Side-chain replacements in a nanobody modelled against an Impact N-terminal domain-containing protein

The target is an Impact N-terminal domain-containing protein from Pseudomonadota, with the sequence: MKQFEGVISDRGSKYAVSGGPAASREAAQAFLKELKRSKKYAKATHNSWAVVSSDGTPLKNDDGEGGAGQIILQMLEREGLTDHVIVVTRWYGGKHLGGDRFRHVQDCVRHYLDHSQEAAGWSSSTD

The starting nanobody, numbered sequentially rather than by an antibody scheme, is: EVQLVESGGGLVQPGGSLTLSCAASGSTSNIYLMAWYRQAPGKKRELVAGIFSDGFAIYMDSVKGRFTISRDNAKNSVYLQMNSLRAEDTAVYYCTADLRDDSDGDPHEYWGQGTLVTVSS

Modelled complex:
Amino acid sequence: MKQFEGVISDRGSKYAVSGGPAASREAAQAFLKELKRSKKYAKATHNSWAVVSSDGTPLKNDDGEGGAGQIILQMLEREGLTDHVIVVTRWYGGKHLGGDRFRHVQDCVRHYLDHSQEAAGWSSSTD
Amino acid sequence: EVQLVESGGGLVQPGGSLTLSCAASGSTSNIYLMAWYRQAPGKKRELVAGIFSDGFAIYMDSVKGRFTISRDNAKNSVYLQMNSLRAEDTAVYYCTADLRDDSDGDPHEYWGQGTLVTVSS
């Protein structure tokens, strides 16, 4: 599992991004279970995630941050990255972020993709 | 410094269609996201669809396949094509624009006044 903590801190909200190999819903759920063995991640406000299986089946979960799972999913689809789960974690800081909650999800996924060349099986694309 | 003008709301029968429009004016060059939100009576305001400046669109699951968001960057306008309308789509629809804060240091989110969509037989 590759993790980047402290990617964004904004108006008290804090963001991390995690990812690793997952070829199915069960594998993605196992990844989320392993992530949540840390109480900090288990108590996060949102652990939003997506994966594209190599058969092209889209899997996503907003985990209470409406739209976040779709953003992650569509970024994976545009990158051509399959069998890899990305999780964007938010700890709510008490202030409404408006549209920045979507921008921050996008920026977290971009950070992961730019700094994680060890993700197996993906064809690199520059973006 | 951004003004948003919405149009296209109205009364429509179930199964009908409407197109909502929103035009942005003012300092529009830093808009990175335009979106539609809706609020039904007694409910929280919720995202319907959003579109980034590069054309990357997001949709709530409840509207995916029925609604299409599009953007005309030359006109600084966003459109919401709503098809197969249902009674639960009845709400005030708000256009939003979010600007990058690179020059000012603070993010800016702008809202239109809203346009009412009523889906009723």

All structures here are computed, so every effect on binding is a prediction rather than a measurement.

The first trial, A57V+P107Y, ranks far lower than the starting design. In the binder, A57 of CDR2 hydrogen-bonds through its backbone to target Q74, while P107 of CDR3 only grazes target R11 and D100. The variant cannot be placed reliably. Added bulk or the loss of proline's rigidity could be responsible.

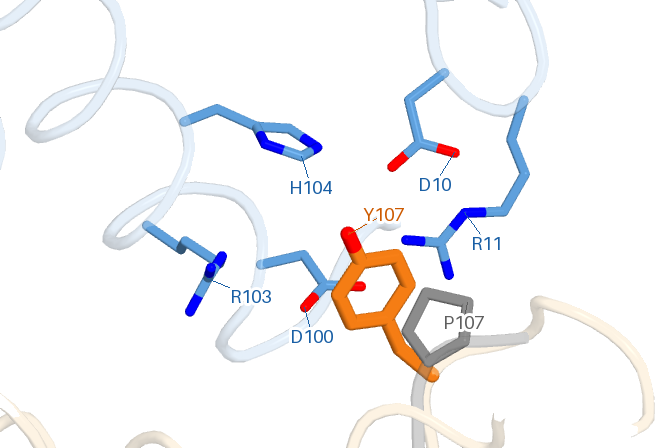
Binder replacement P107Y, with the old side chain gray, the new one orange and target residues, including R11 and D100, blue. In every panel, a dashed line is a polar contact in that particular model; the text counts only contacts that most of the models share.

With F56Y+R100Y, predicted affinity decreases. Binder F56, in CDR2, lies against target I71, Q74, M75 and R78, and binder R100, in CDR3, sits near the similarly charged target R103. Although that possible repulsion is removed, no dependable binding mode emerges. A hydroxyl at position 56 may suit the partly nonpolar helix surface poorly.

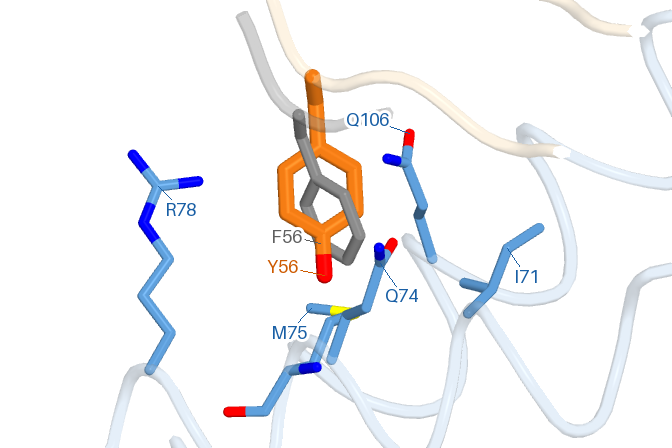
F56Y beside target I71, Q74, M75 and R78.

P107D alone ranks far lower and leaves the binder's placement uncertain. The proline's faint contact with target R11 and D100 hardly explains so large a loss. Since tyrosine here also accompanied a steep fall, proline may serve mainly to shape CDR3.

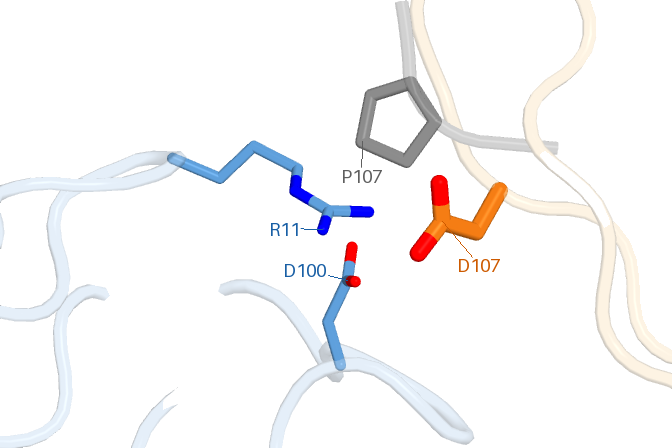
P107D with target R11 and D100.

The pair Y32H+D101Y decreases predicted affinity sharply. Binder Y32, in CDR1, hydrogen-bonds to target D100 and rests against target R103, whereas binder D101 has no lasting partner on the target. Histidine may be too short to keep the bond, or the new tyrosine may disturb CDR3, but without a trustworthy complex the two cannot be distinguished.

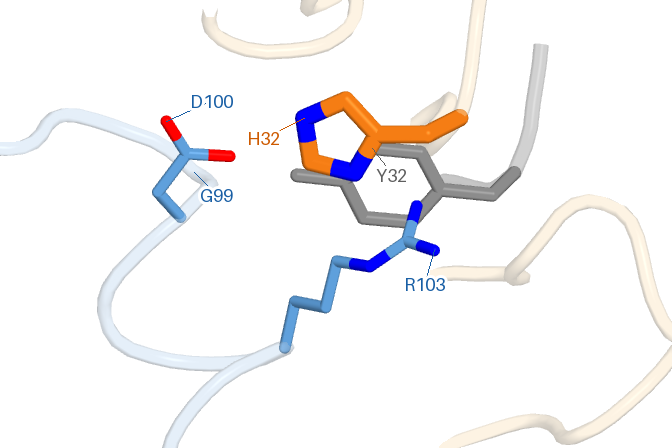
Y32H near target G99, D100 and R103.

F56L+I58F, both in CDR2, ranks higher and becomes the incumbent. Leucine 56 keeps target I71, Q74 and R78 but gives up M75 in this model. Phenylalanine 58 retains the isoleucine's contacts with target I71 and F102 and extends to G67 and Q70. Elsewhere, binder F52 reaches target I71, binder D98 stops packing against target G99, and binder D61 approaches the like charge of target D62. Moving the aromatic bulk plausibly covers the helix better, though neither replacement can be credited alone.

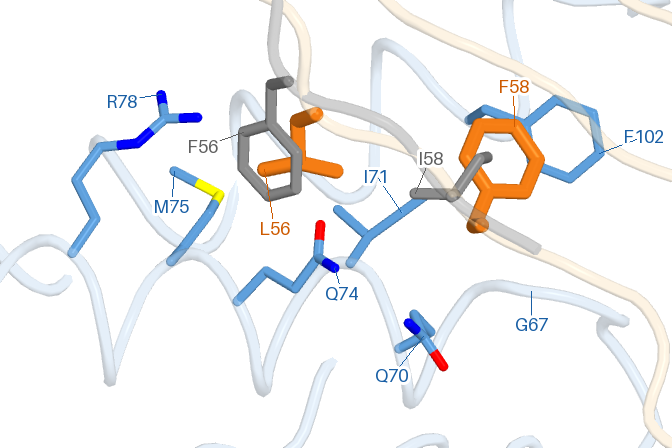
F56L+I58F among target G67, Q70, I71, Q74, M75, R78 and F102.

After F52R, predicted affinity decreases greatly. This CDR2 phenylalanine contacts target I71, F102, R103 and Q106. With arginine the binder adopts another orientation, in which the new side chain meets target G66 and F102 and lies near the positive target R101. A flexible cation appears a poor substitute for a ring on this nonpolar, arginine-bordered patch.

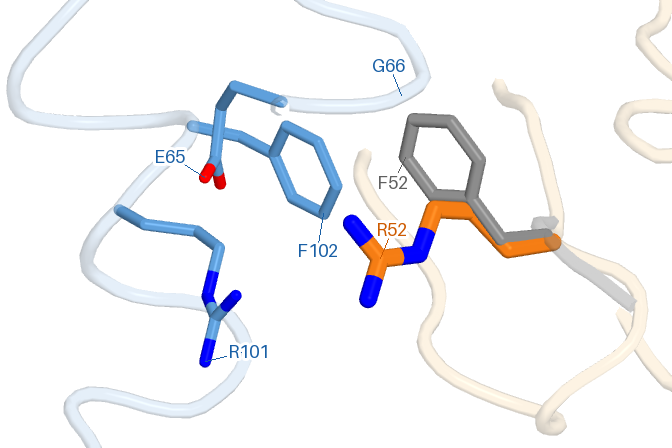
F52R with target E65, G66, R101 and F102, the old binder superposed on the new pose.

The next trial, L33T+L56Y, ranks far below the incumbent. Binder L33, in CDR1, covers target G99 and F102, and binder L56 covers target I71, Q74 and R78. The variant has no well-defined placement. Both replacements put a hydroxyl where leucine supplied nonpolar packing, and either could be costly.

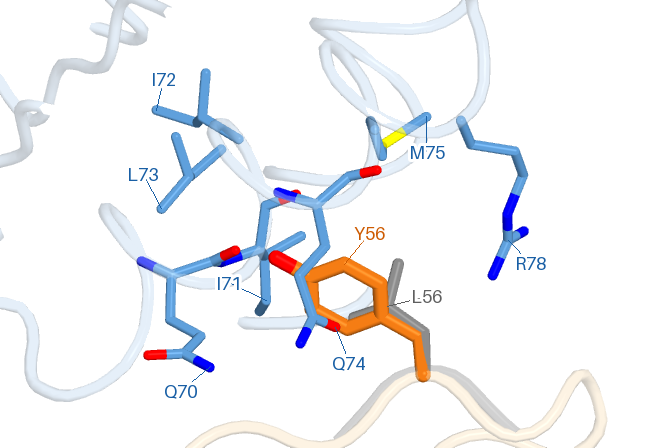
L56Y near target I71, Q74, M75 and R78, the variant superposed on the earlier design's pose.

D102R increases predicted affinity and is carried forward. The CDR3 aspartate had no persistent target contact, and the arginine lies near target R103, a like-charge pairing that does not explain the gain. The benefit may be indirect: binder Y32 gains a hydrogen bond to the backbone of target G99, and binder D61 is no longer close to target D62.

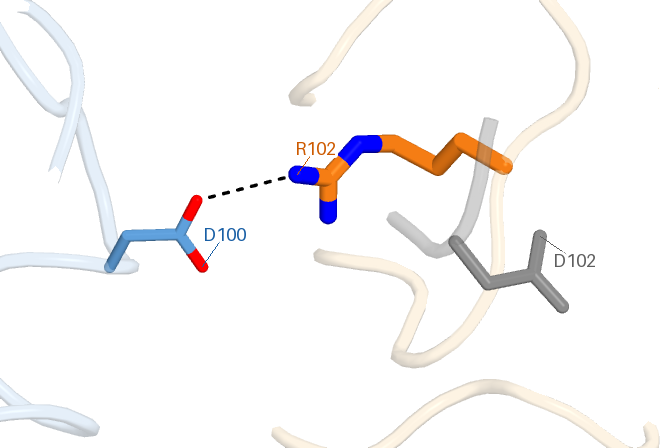
D102R and target D100, the old binder superposed on the new pose.

Y32Q+L56I ranks much lower. In the incumbent, Y32 bonds to the target backbone at G99 and D100 and to the D100 side chain, and leans on target R103. Binder L56 now meets target Q74, M75 and R78. Glutamine removes the ring and isoleucine branches closer to the backbone, so either might spoil packing, but the resulting complex is too uncertain to tell.

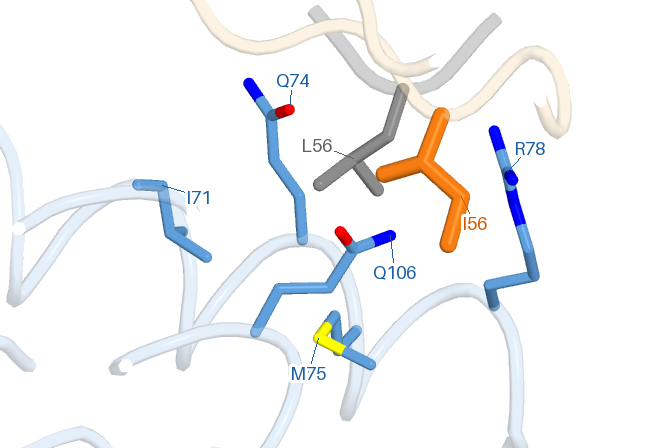
L56I with target I71, Q74, M75 and R78.

For F58Y+R102K, predicted affinity decreases steeply. Tyrosine 58 touches target Q70, I71 and F102 just as phenylalanine did, yet the binder shifts and its Y32 loses the bond to target G99. Lysine 102 makes no consistent contact, whereas arginine lay near target R103. Accommodating a hydroxyl beside nonpolar residues may drive the shift, although the lysine could also contribute.

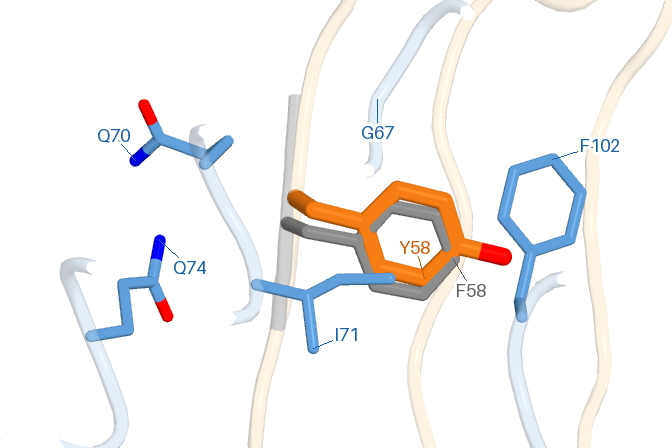
F58Y beside target Q70, I71 and F102.

Combining D54L+R100K gives a design that ranks far lower. Binder D54, in CDR2, forms a salt bridge with target R78 and a hydrogen bond with target Q106, while the backbone of binder R100 bonds to target R103. No reliable pose remains. Lysine could in principle preserve a backbone bond, but leucine can make neither of the aspartate's interactions, so it is the likelier cause.

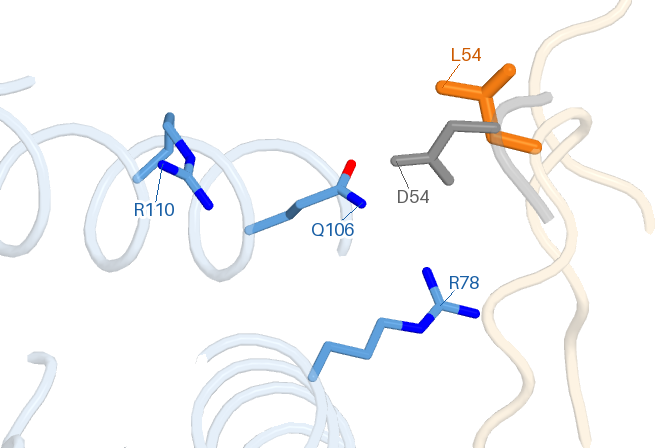
D54L with target R78, Q106 and R110.

H108D+E109T, in CDR3, brings a large decrease in predicted affinity. Binder H108 has no stable target contact, but E109 lies against target G98 and hydrogen-bonds to the backbone of target G99. The shorter threonine may not reach, though the variant's uncertain placement leaves this unconfirmed and the new aspartate may also matter.

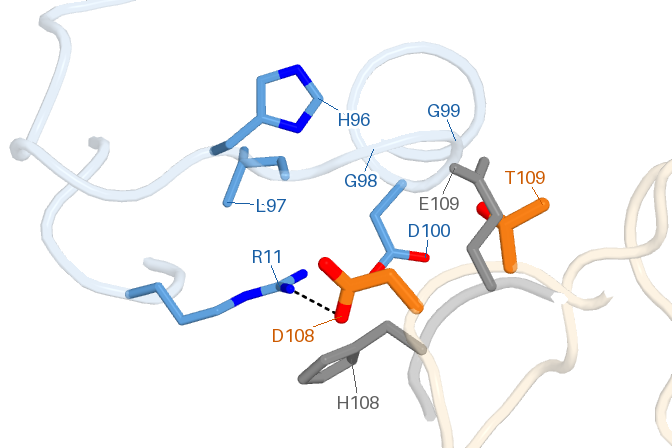
H108D+E109T near target R11, G98, G99 and D100.

Y32H+R100G ranks about level with the incumbent, which is retained. Histidine 32 stays against target R103 but loses the tyrosine's bonds to target G99 and D100. Glycine 100 only brushes target R103, where arginine made a backbone bond. These bonds therefore seem dispensable, unless the replacements offset each other. The earlier fall with Y32H+D101Y may owe more to D101Y or to the different background.

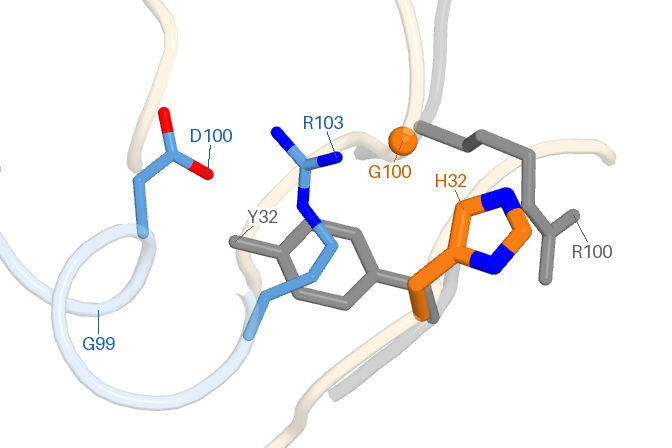
Y32H+R100G with target G99, D100 and R103.

Predicted affinity decreases with L56I+R100K. Isoleucine 56 keeps target Q74, M75 and R78, and lysine 100 keeps the backbone bond to target R103, so the local contacts offer no explanation. Further away, binder D54 and Y59 gain backbone bonds to target R78 and Q70, respectively. Binder Y32, however, loses both bonds to the target backbone, and binder K64 loses its bond to target Q70 and nears the positive target K60. This rearrangement may be unfavorable on balance.

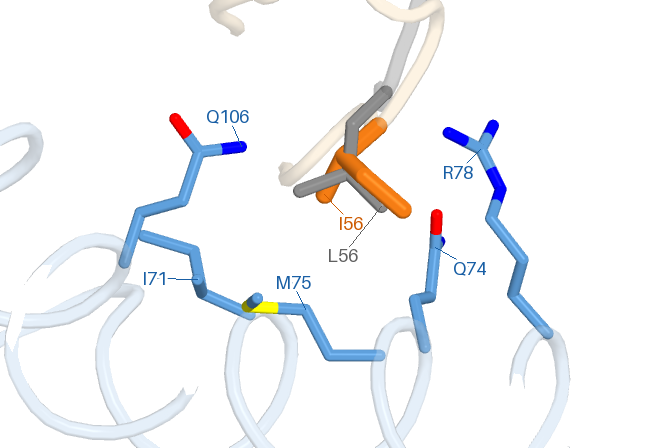
L56I beside target Q74, M75 and R78.

Y32F+D98S ranks higher, and both replacements enter the incumbent. Phenylalanine 32 exchanges the tyrosine's hydrogen bonds for packing against target G99 and D100, while keeping R103. Serine 98, in CDR3, still touches target G99 but lacks the aspartate's bond to its backbone. Polar groups must shed water to enter an interface, and the lost bonds may not have repaid that cost. The share of each replacement is unknown.

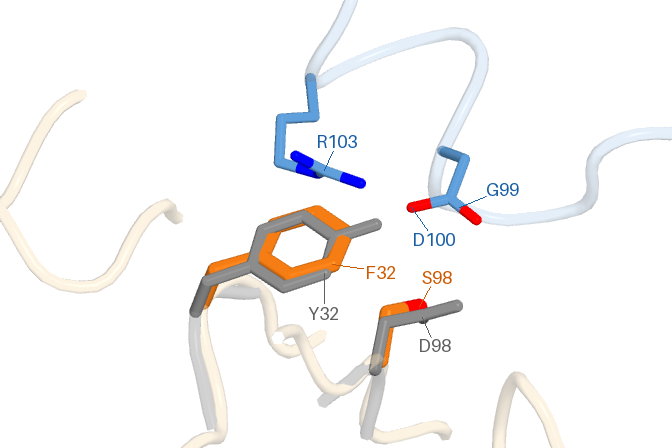
Y32F+D98S near target G99, D100 and R103.

With F32K+L56T the design ranks far lower. Lysine 32 keeps target R103 and bonds to Q106 but leaves G99 and D100. Threonine 56 keeps target Q74, loses M75 and trades packing against R78 for a hydrogen bond. In the framework, binder Y37 loses its bond to target R101, and binder K64 stops packing against target Q70 and approaches target K60. The new polar bonds apparently do not compensate for these losses.

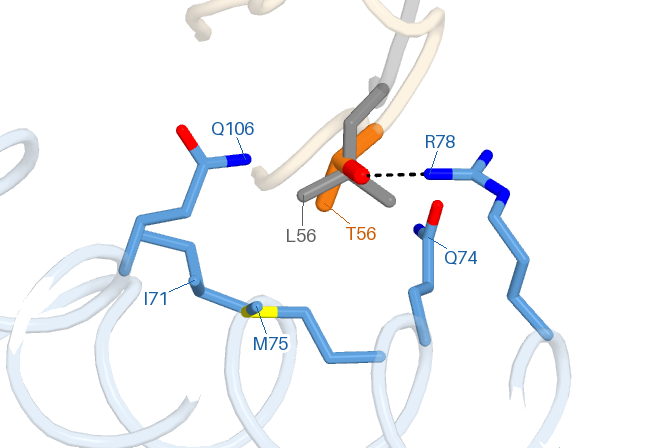
L56T with target I71, Q74, M75 and R78.

The best design carries Y32F+F56L+I58F+D98S+D102R and ranks far higher than the start, with moderate confidence in its predicted interface. Its sequence is: EVQLVESGGGLVQPGGSLTLSCAASGSTSNIFLMAWYRQAPGKKRELVAGIFSDGLAFYMDSVKGRFTISRDNAKNSVYLQMNSLRAEDTAVYYCTASLRDRSDGDPHEYWGQGTLVTVSS

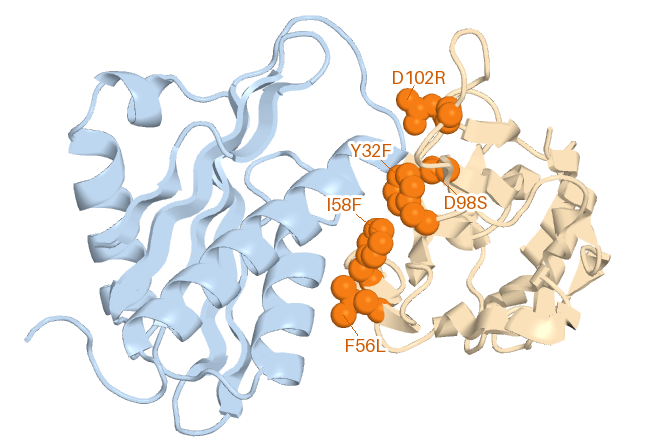
The final complex, with the target pale blue, the binder pale orange and side chains that differ from the start as orange spheres.

The predictions favor a binder that covers target I71 and F102 with nonpolar side chains: phenylalanines at binder positions 52 and 58, supported by L33 and L47 against F102. Leucine at binder position 56, alongside F58, suits the helix surface at target Q74, M75 and R78. Around target G99, D100 and R103, the favored combination is a ring at binder position 32 and a small neutral residue at 98, best represented by phenylalanine with serine. Polar contacts surround this packing, pairing binder D54 with target R78 and Q106, binder D61 with target K60, binder Y37 with target R101, binder K64 with target Q70, and binder E109 with the backbone of target G99. The binder's CDR3 also favors R102 and P107, although neither makes an obviously helpful contact.

The clearest things to avoid in the binder are arginine at 52 and aspartate at 107, each tested alone. With less certainty, because they were tested in pairs, the predictions also disfavor tyrosine at 56 or 58, β-branched residues at 33 or 56, glutamine or lysine at 32, and removal of the carboxylates at 54 and 109.